The starting design was an 86-residue helical minibinder, modelled against an HxlR family transcriptional regulator from Truepera. No binding was measured, and every structure and effect described here is a prediction.

Target sequence: MPEKRSERERESARGVRAACGAGGHTPTCPVHASVNLLQEKWTLHIIRSLLAGDKGFNELGRDIGGCNPTTLAQRLERLEACGILSKTVTSTSPPRTRYALTEAGRDLQEVIRAISQWGERHLRR

Starting binder sequence: DDISFNEMFDLVEELAEKNPELYEFFLGVLEIWENGDVPDWEEDKKELLEKIREFDEELYKEFLEIEDYNGLWYKLYKYIKKVLNQ

Structure prediction before any mutation:
Amino acid sequence: MPEKRSERERESARGVRAACGAGGHTPTCPVHASVNLLQEKWTLHIIRSLLAGDKGFNELGRDIGGCNPTTLAQRLERLEACGILSKTVTSTSPPRTRYALTEAGRDLQEVIRAISQWGERHLRR
Amino acid sequence: DDISFNEMFDLVEELAEKNPELYEFFLGVLEIWENGDVPDWEEDKKELLEKIREFDEELYKEFLEIEDYNGLWYKLYKYIKKVLNQ
Repeated sequence: MPEKRSERERESARGVRAACGAGGHTPTCPVHASVNLLQEKWTLHIIRSLLAGDKGFNELGRDIGGCNPTTLAQRLERLEACGILSKTVTSTSPPRTRYALTEAGRDLQEVIRAISQWGERHLRR
Repeated sequence: DDISFNEMFDLVEELAEKNPELYEFFLGVLEIWENGDVPDWEEDKKELLEKIREFDEELYKEFLEIEDYNGLWYKLYKYIKKVLNQ
């Protein structure tokens, strides 16, 4: 089993990549695959916002500010399908949907930090 | 055509001072969106339309033909803006 990927594993990988917004393309390079995931508008903003804490849909939209709800919903669905974030329903009354980064999503903290540092050095006036 | 969160909430903050009843209605609509998964018009629309009807029967008639949350968002924005410009 560990020596060969099963057909189930290959099918699952293809499904995840299709849902990640590659449109059924299989990435061949980690940088290319990462850029394809992260290049969509609002995606890095969503990740940065969730690194600061779990949020509900409207709270996240208000923190980002510049997107509309339809676009936000589409990005969240894609990021969940890619395994970057998850949603849970709280046990409160009334229950609330919360979005949180997965381990894979939280690992993007170093990417966000590098972007911030580069921007501070080169884009400040 | 597309109304951002910034555009809506800038308008809604003005509403909080000028029409508290409509402001509370808007907050109630948002709460319905947060009581489930990603906003899904088909899942939420009966509850949303009933809340709108309870608030204003004429507004309810305007909202009967909307087909998704983008349409809801746009109509809410236009309605609130109309009220604030009176």

In the binder's first helix, Phe5 lay against the target's Gly61, Arg62, Pro69, Leu72 and the loop around Gly65, while Phe9 rested on target Arg62. From the second helix, Glu31 formed a salt bridge with target Arg96, Trp33 met target Pro69, and Glu34 hydrogen-bonded to target Asn58. The following loop reached the target's strands, and the fifth helix lay against its Pro69 and Thr70. This design served as the first lead.

The binder with Glu34Asp and Gly36Ile was predicted to match the starting design, which was retained. The shorter Asp34 bonded to the backbone of target Asn58 in place of the glutamate's contacts with that residue. In the loop, Ile36 preserved the backbone hydrogen bond to target Thr97, suggesting that this bond did not require glycine.

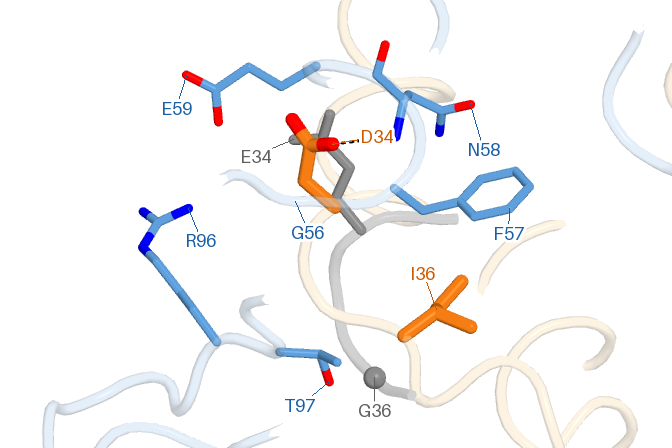
Glu34Asp and Gly36Ile, with old side chains in gray, new ones in orange, and target residues including Asn58 and Thr97 in blue. Only one of the repeated predictions is pictured each time, with dashes for its possible hydrogen bonds; the text goes by what most predictions agree on, which may be fewer bonds.

Leu30Ile and Glu31Met, in the second helix, produced looser predicted binding than the current lead. The backbone of Leu30 had bonded to target Asn58, and Glu31 had paired with target Arg96. The variant could not be placed reliably. Methionine cannot form a salt bridge, which offered one explanation, although isoleucine may also have contributed.

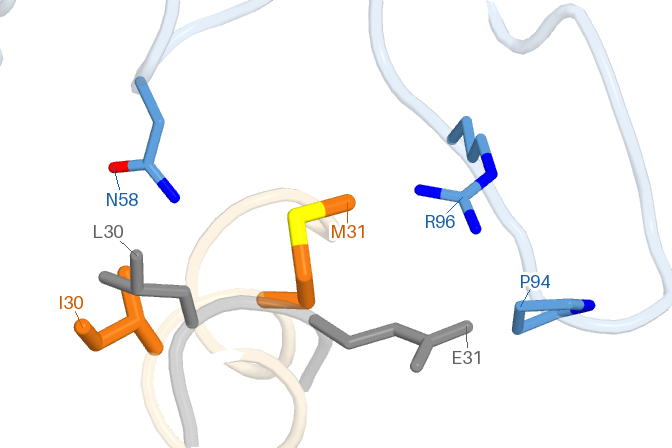
Leu30Ile and Glu31Met beside target Asn58, Pro94 and Arg96.

With Leu30Ala and Glu31Pro, the design ranked below the current lead in predicted binding, and its position on the target was uncertain. The charge facing target Arg96 was again removed, and proline, which lacks a backbone amide hydrogen, may also have disturbed the helix.

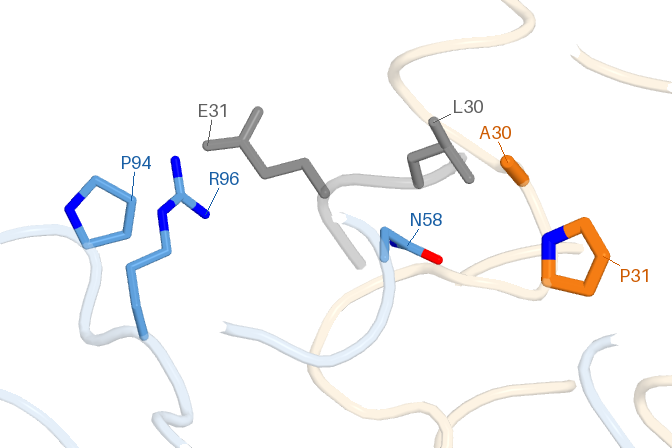
Leu30Ala and Glu31Pro, laid onto the earlier design's pose, near target Asn58 and Arg96.

Following Val38Pro, the binder was expected to hold the target more tightly, and it became the current lead. In the loop, valine had rested against target Ala73 and Tyr99, whereas proline only grazed target Lys87 and Tyr99. Binder Glu34 gained a hydrogen bond to the backbone of target Asn58. Proline's own contacts did not explain the gain, but its ring may have stiffened the loop in a useful shape.

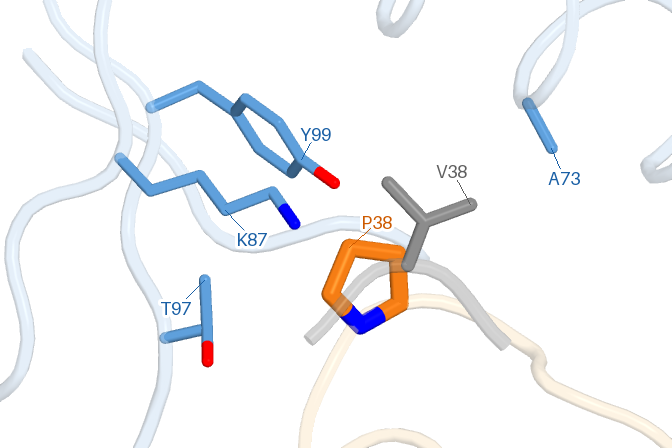
Val38Pro among target Ala73, Lys87 and Tyr99.

The computed effect of Glu34Asp with Tyr69Met was favorable, and both were carried forward. Asp34 kept the contacts with target Asn58, adding a hydrogen bond to the backbone of target Phe57 and a backbone-to-backbone bond with target Thr97. In the fifth helix, Tyr69 had only brushed target Thr70, while the flexible, nonpolar Met69 settled against target Phe57 and Pro69. Either change could have helped, although Glu34Asp had brought no gain alongside Gly36Ile.

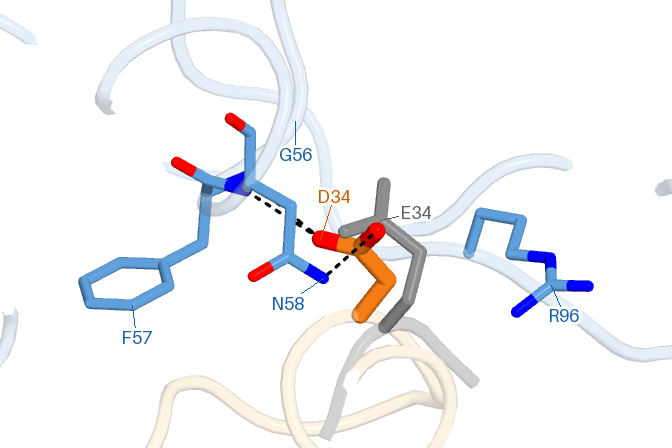
Glu34Asp beside target Phe57, Asn58 and Arg96.

The binder with Ser4Gln and Phe5Tyr was predicted to underperform the current lead by a wide margin. Ser4, just before the first helix, had touched target Gly66, and Phe5 had formed backbone hydrogen bonds with target Gly65 and Cys67. No dependable arrangement emerged for the variant. The added hydroxyl may have fitted poorly around the ring, but its effect was not isolated.

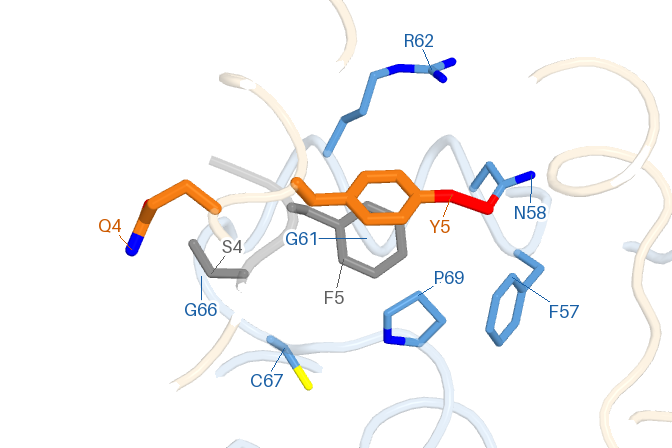
Ser4Gln and Phe5Tyr near target Gly61, Gly66 and Pro69.

Phe5Leu alone produced much looser modelled binding than the current lead, with no reliable placement on the target. Leucine is hydrophobic but smaller and branched, so the surface around target Gly61, Gly65 and Pro69 appeared to need the shape of the flat ring as well as its nonpolar character.

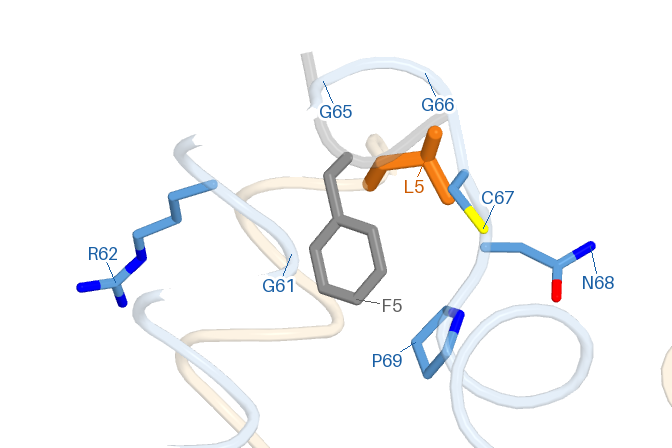
Phe5Leu against target Gly61, Gly65, Cys67 and Pro69.

With Phe5His and Leu30Ala, predicted binding fell far below that of the current lead, and the variant's contacts could not be established. Histidine offered a smaller, more polar ring, while alanine shortened a side chain that by then leaned on target Asn58. Both changes could have cost packing.

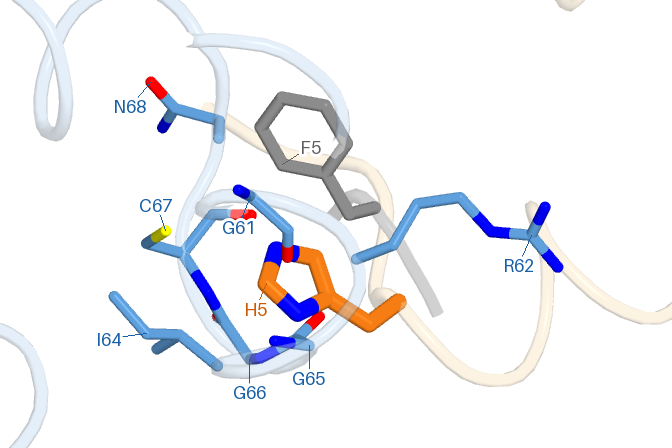
Phe5His, laid onto the earlier design's pose, near target Gly61, Gly65 and Cys67.

Following Phe5Tyr and Phe9Tyr, the binder was expected to bind far less tightly. Tyr9 still lay on target Arg62, but Tyr5 hydrogen-bonded to target Asn58 and no longer reached target Leu72. Binder Leu30, Glu31 and Gly36 lost, respectively, their packing, salt bridge and hydrogen bond with the target. The new polar contact may therefore have come at the expense of the wider fit.

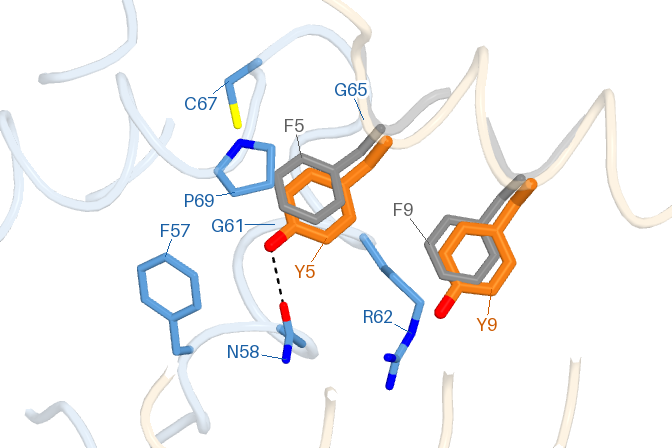
Phe5Tyr and Phe9Tyr with target Asn58, Arg62 and Pro69.

The predicted effect of Asp10Lys with Asn35Glu on binding was favorable, and this variant became the current lead. Position 10, in the first helix, made no persistent target contact before or after. Position 35, ending the second helix, skimmed target Pro94 and Pro95 in both designs, exchanging a faint contact with target Arg96 for one with Thr97. These contacts did not explain the improvement.

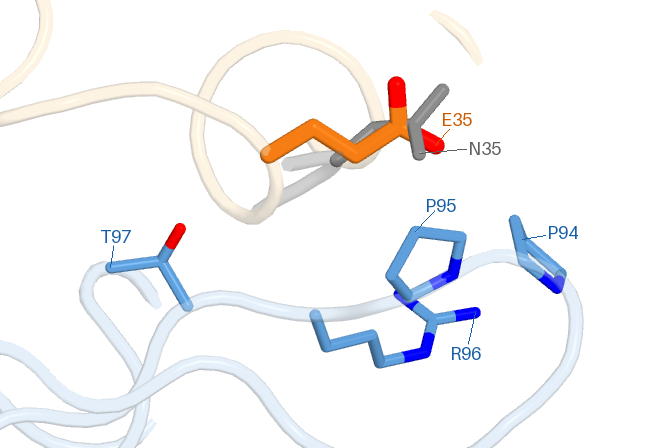
Asn35Glu beside target Pro94, Pro95, Arg96 and Thr97.

The binder with Glu31Gln and Met69Glu fell far short of the current lead in predicted binding and could not be positioned with confidence. Glutamine removed the charge that had paired with target Arg96, while glutamate introduced one where methionine had touched the nonpolar ring of target Pro69. Either mismatch could have been responsible.

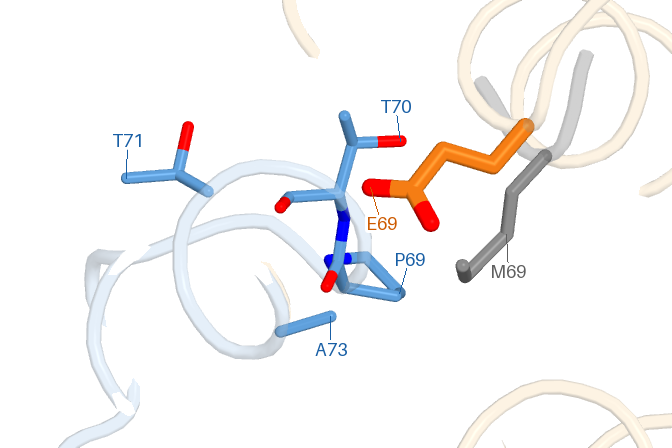
Met69Glu, laid onto the earlier design's pose, near target Pro69, Thr70 and Ala73.

Asn6Gly and Phe9Met, both in the first helix, gave looser computed binding than the current lead. Gly6 kept the backbone bond to target Gly65 but lost asparagine's additional hydrogen bond and packing there. Met9 still met target Arg62, while binder Phe5 gained target Phe57 and lost Cys67 and Leu72. A more flexible helix or the missing ring at position 9 might have unseated Phe5.

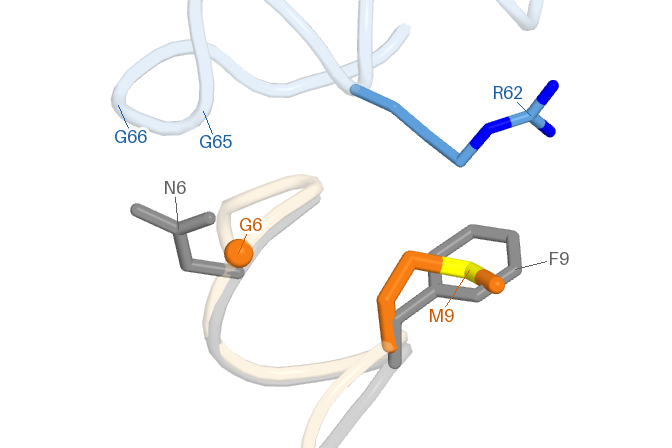
Asn6Gly and Phe9Met beside target Arg62, Gly65 and Gly66.

With Pro39Asn, the design ranked alongside the current lead in predicted binding and was not adopted. This loop residue left target Phe57 to lie against target Ala73 and Glu77, bonding to the backbone of the former. Binder Pro38 and Met69 took up contact with target Phe57, perhaps compensating for the move.

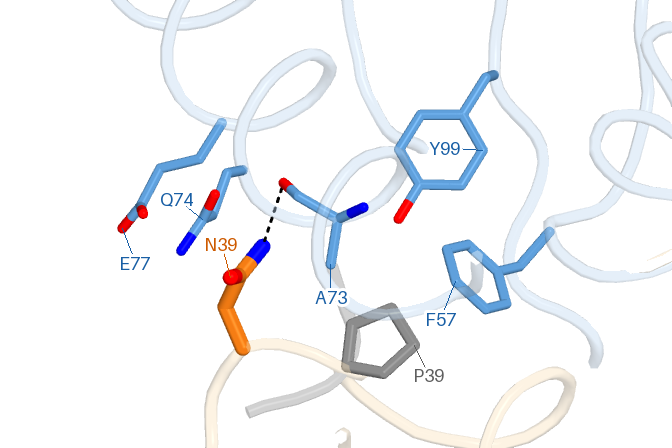
Pro39Asn among target Phe57, Ala73 and Glu77.

Following Asp34Lys and Asp37Ser, much weaker binding was predicted. Neither new residue held a steady target contact, so the hydrogen bonds from position 34 to target Phe57, Asn58 and Thr97 disappeared, as did the salt bridge from loop position 37 to target Lys87. A long, positive lysine was probably a poor replacement for a compact hydrogen-bond acceptor, though the two losses were not separated.

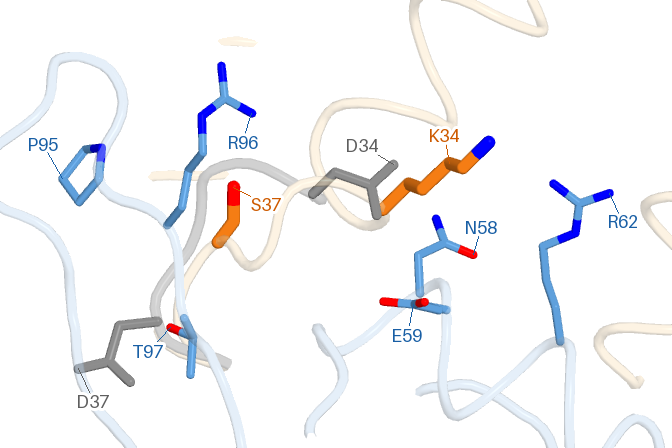
Asp34Lys and Asp37Ser, with the old binder laid onto the new pose, near target Asn58, Arg96 and Thr97.

The modelled effect of Glu31Asp with Trp33Phe was strongly detrimental, and no trustworthy pose resulted. Both substitutions kept the chemical class while reducing size. Aspartate may have been too short to reach target Arg96, or phenylalanine too small to cover target Phe57 and Pro69 as tryptophan had.

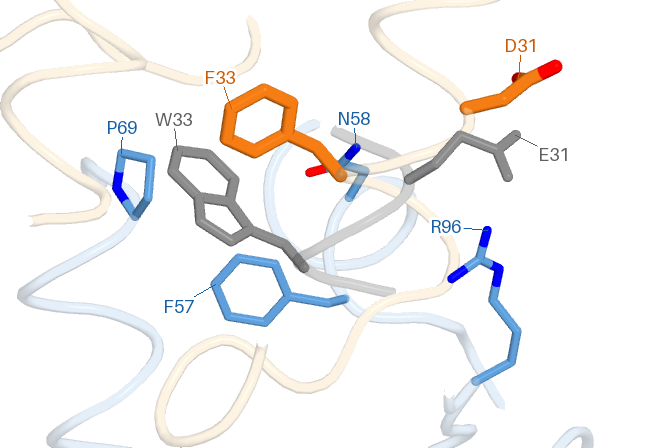
Glu31Asp and Trp33Phe with target Phe57, Pro69 and Arg96.

The binder with Trp33Thr alone was predicted to bind far more weakly than the current lead. Threonine hydrogen-bonded to target Asn58 but gave up the packing against target Phe57 and Pro69, and binder Pro39 also lost touch with that phenylalanine. A small polar group apparently could not replace the broad indole surface.

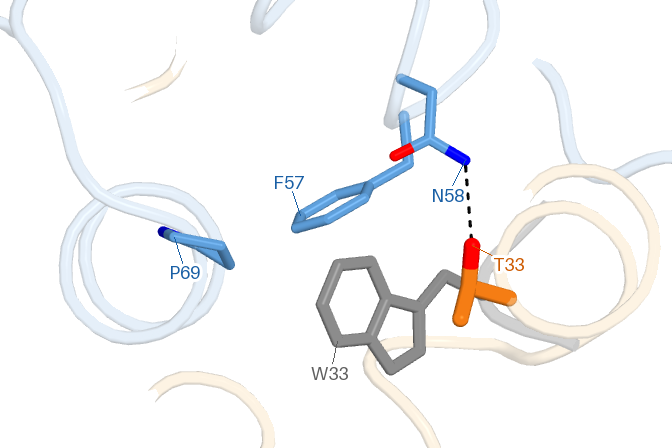
Trp33Thr beside target Phe57, Asn58 and Pro69.

Asn6Gln and Asp37Tyr produced predicted binding about equivalent to that of the current lead, which was kept. Gln6 retained the packing and backbone bond with target Gly65 but lost the side-chain hydrogen bond. Tyr37 exchanged the salt bridge to target Lys87 for contact with target Ala73. Among other shifts, binder Glu13 gained a salt bridge to target Arg62, so gains and losses may have balanced.

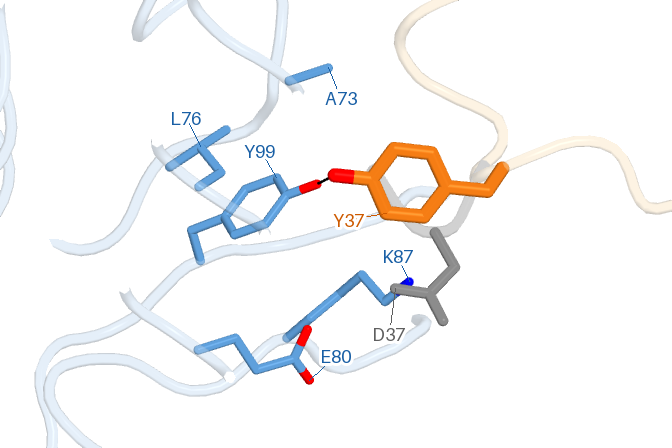
Asp37Tyr near target Ala73, Lys87 and Tyr99.

The best design overall carried Asp10Lys, Glu34Asp, Asn35Glu, Val38Pro and Tyr69Met. It ranked far above the starting design in predicted binding, and its interface was modelled with confidence.

Final binder sequence: DDISFNEMFKLVEELAEKNPELYEFFLGVLEIWDEGDPPDWEEDKKELLEKIREFDEELYKEFLEIEDMNGLWYKLYKYIKKVLNQ

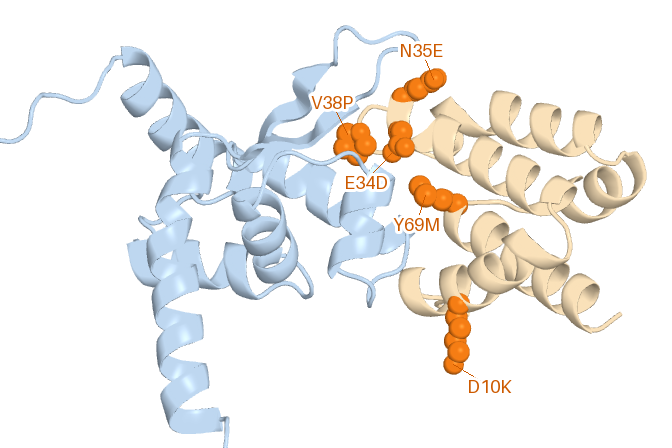
The final complex, with the target in pale blue, the binder in pale orange and side chains that differ from the start as orange spheres.

Taken together, the predictions favored a binder anchored by two aromatic residues: phenylalanine at position 5, against the target's glycine-rich loop, and tryptophan at 33, across target Phe57 and Pro69. Leucine at 5 and threonine at 33 were each very costly alone, and every variant with a different ring at either position also fared badly. Around these anchors, the predictions favored aspartate at 34 for hydrogen bonds around target Asn58, glutamate at 31 opposite target Arg96, leucine at 30, phenylalanine at 9 and nonpolar methionine at 69, although these preferences rested on paired substitutions. Proline at 38 was the only substitution shown to help by itself, while Lys10 and Glu35 helped as a pair for reasons that remained unclear.

Binder loop positions 36, 37 and 39 each accepted a change with little net effect. The changes to avoid, on this computed evidence, were shrinking the aromatic anchors or making them more polar, removing the negative charge at 31 or 34, and placing a charge against target Pro69.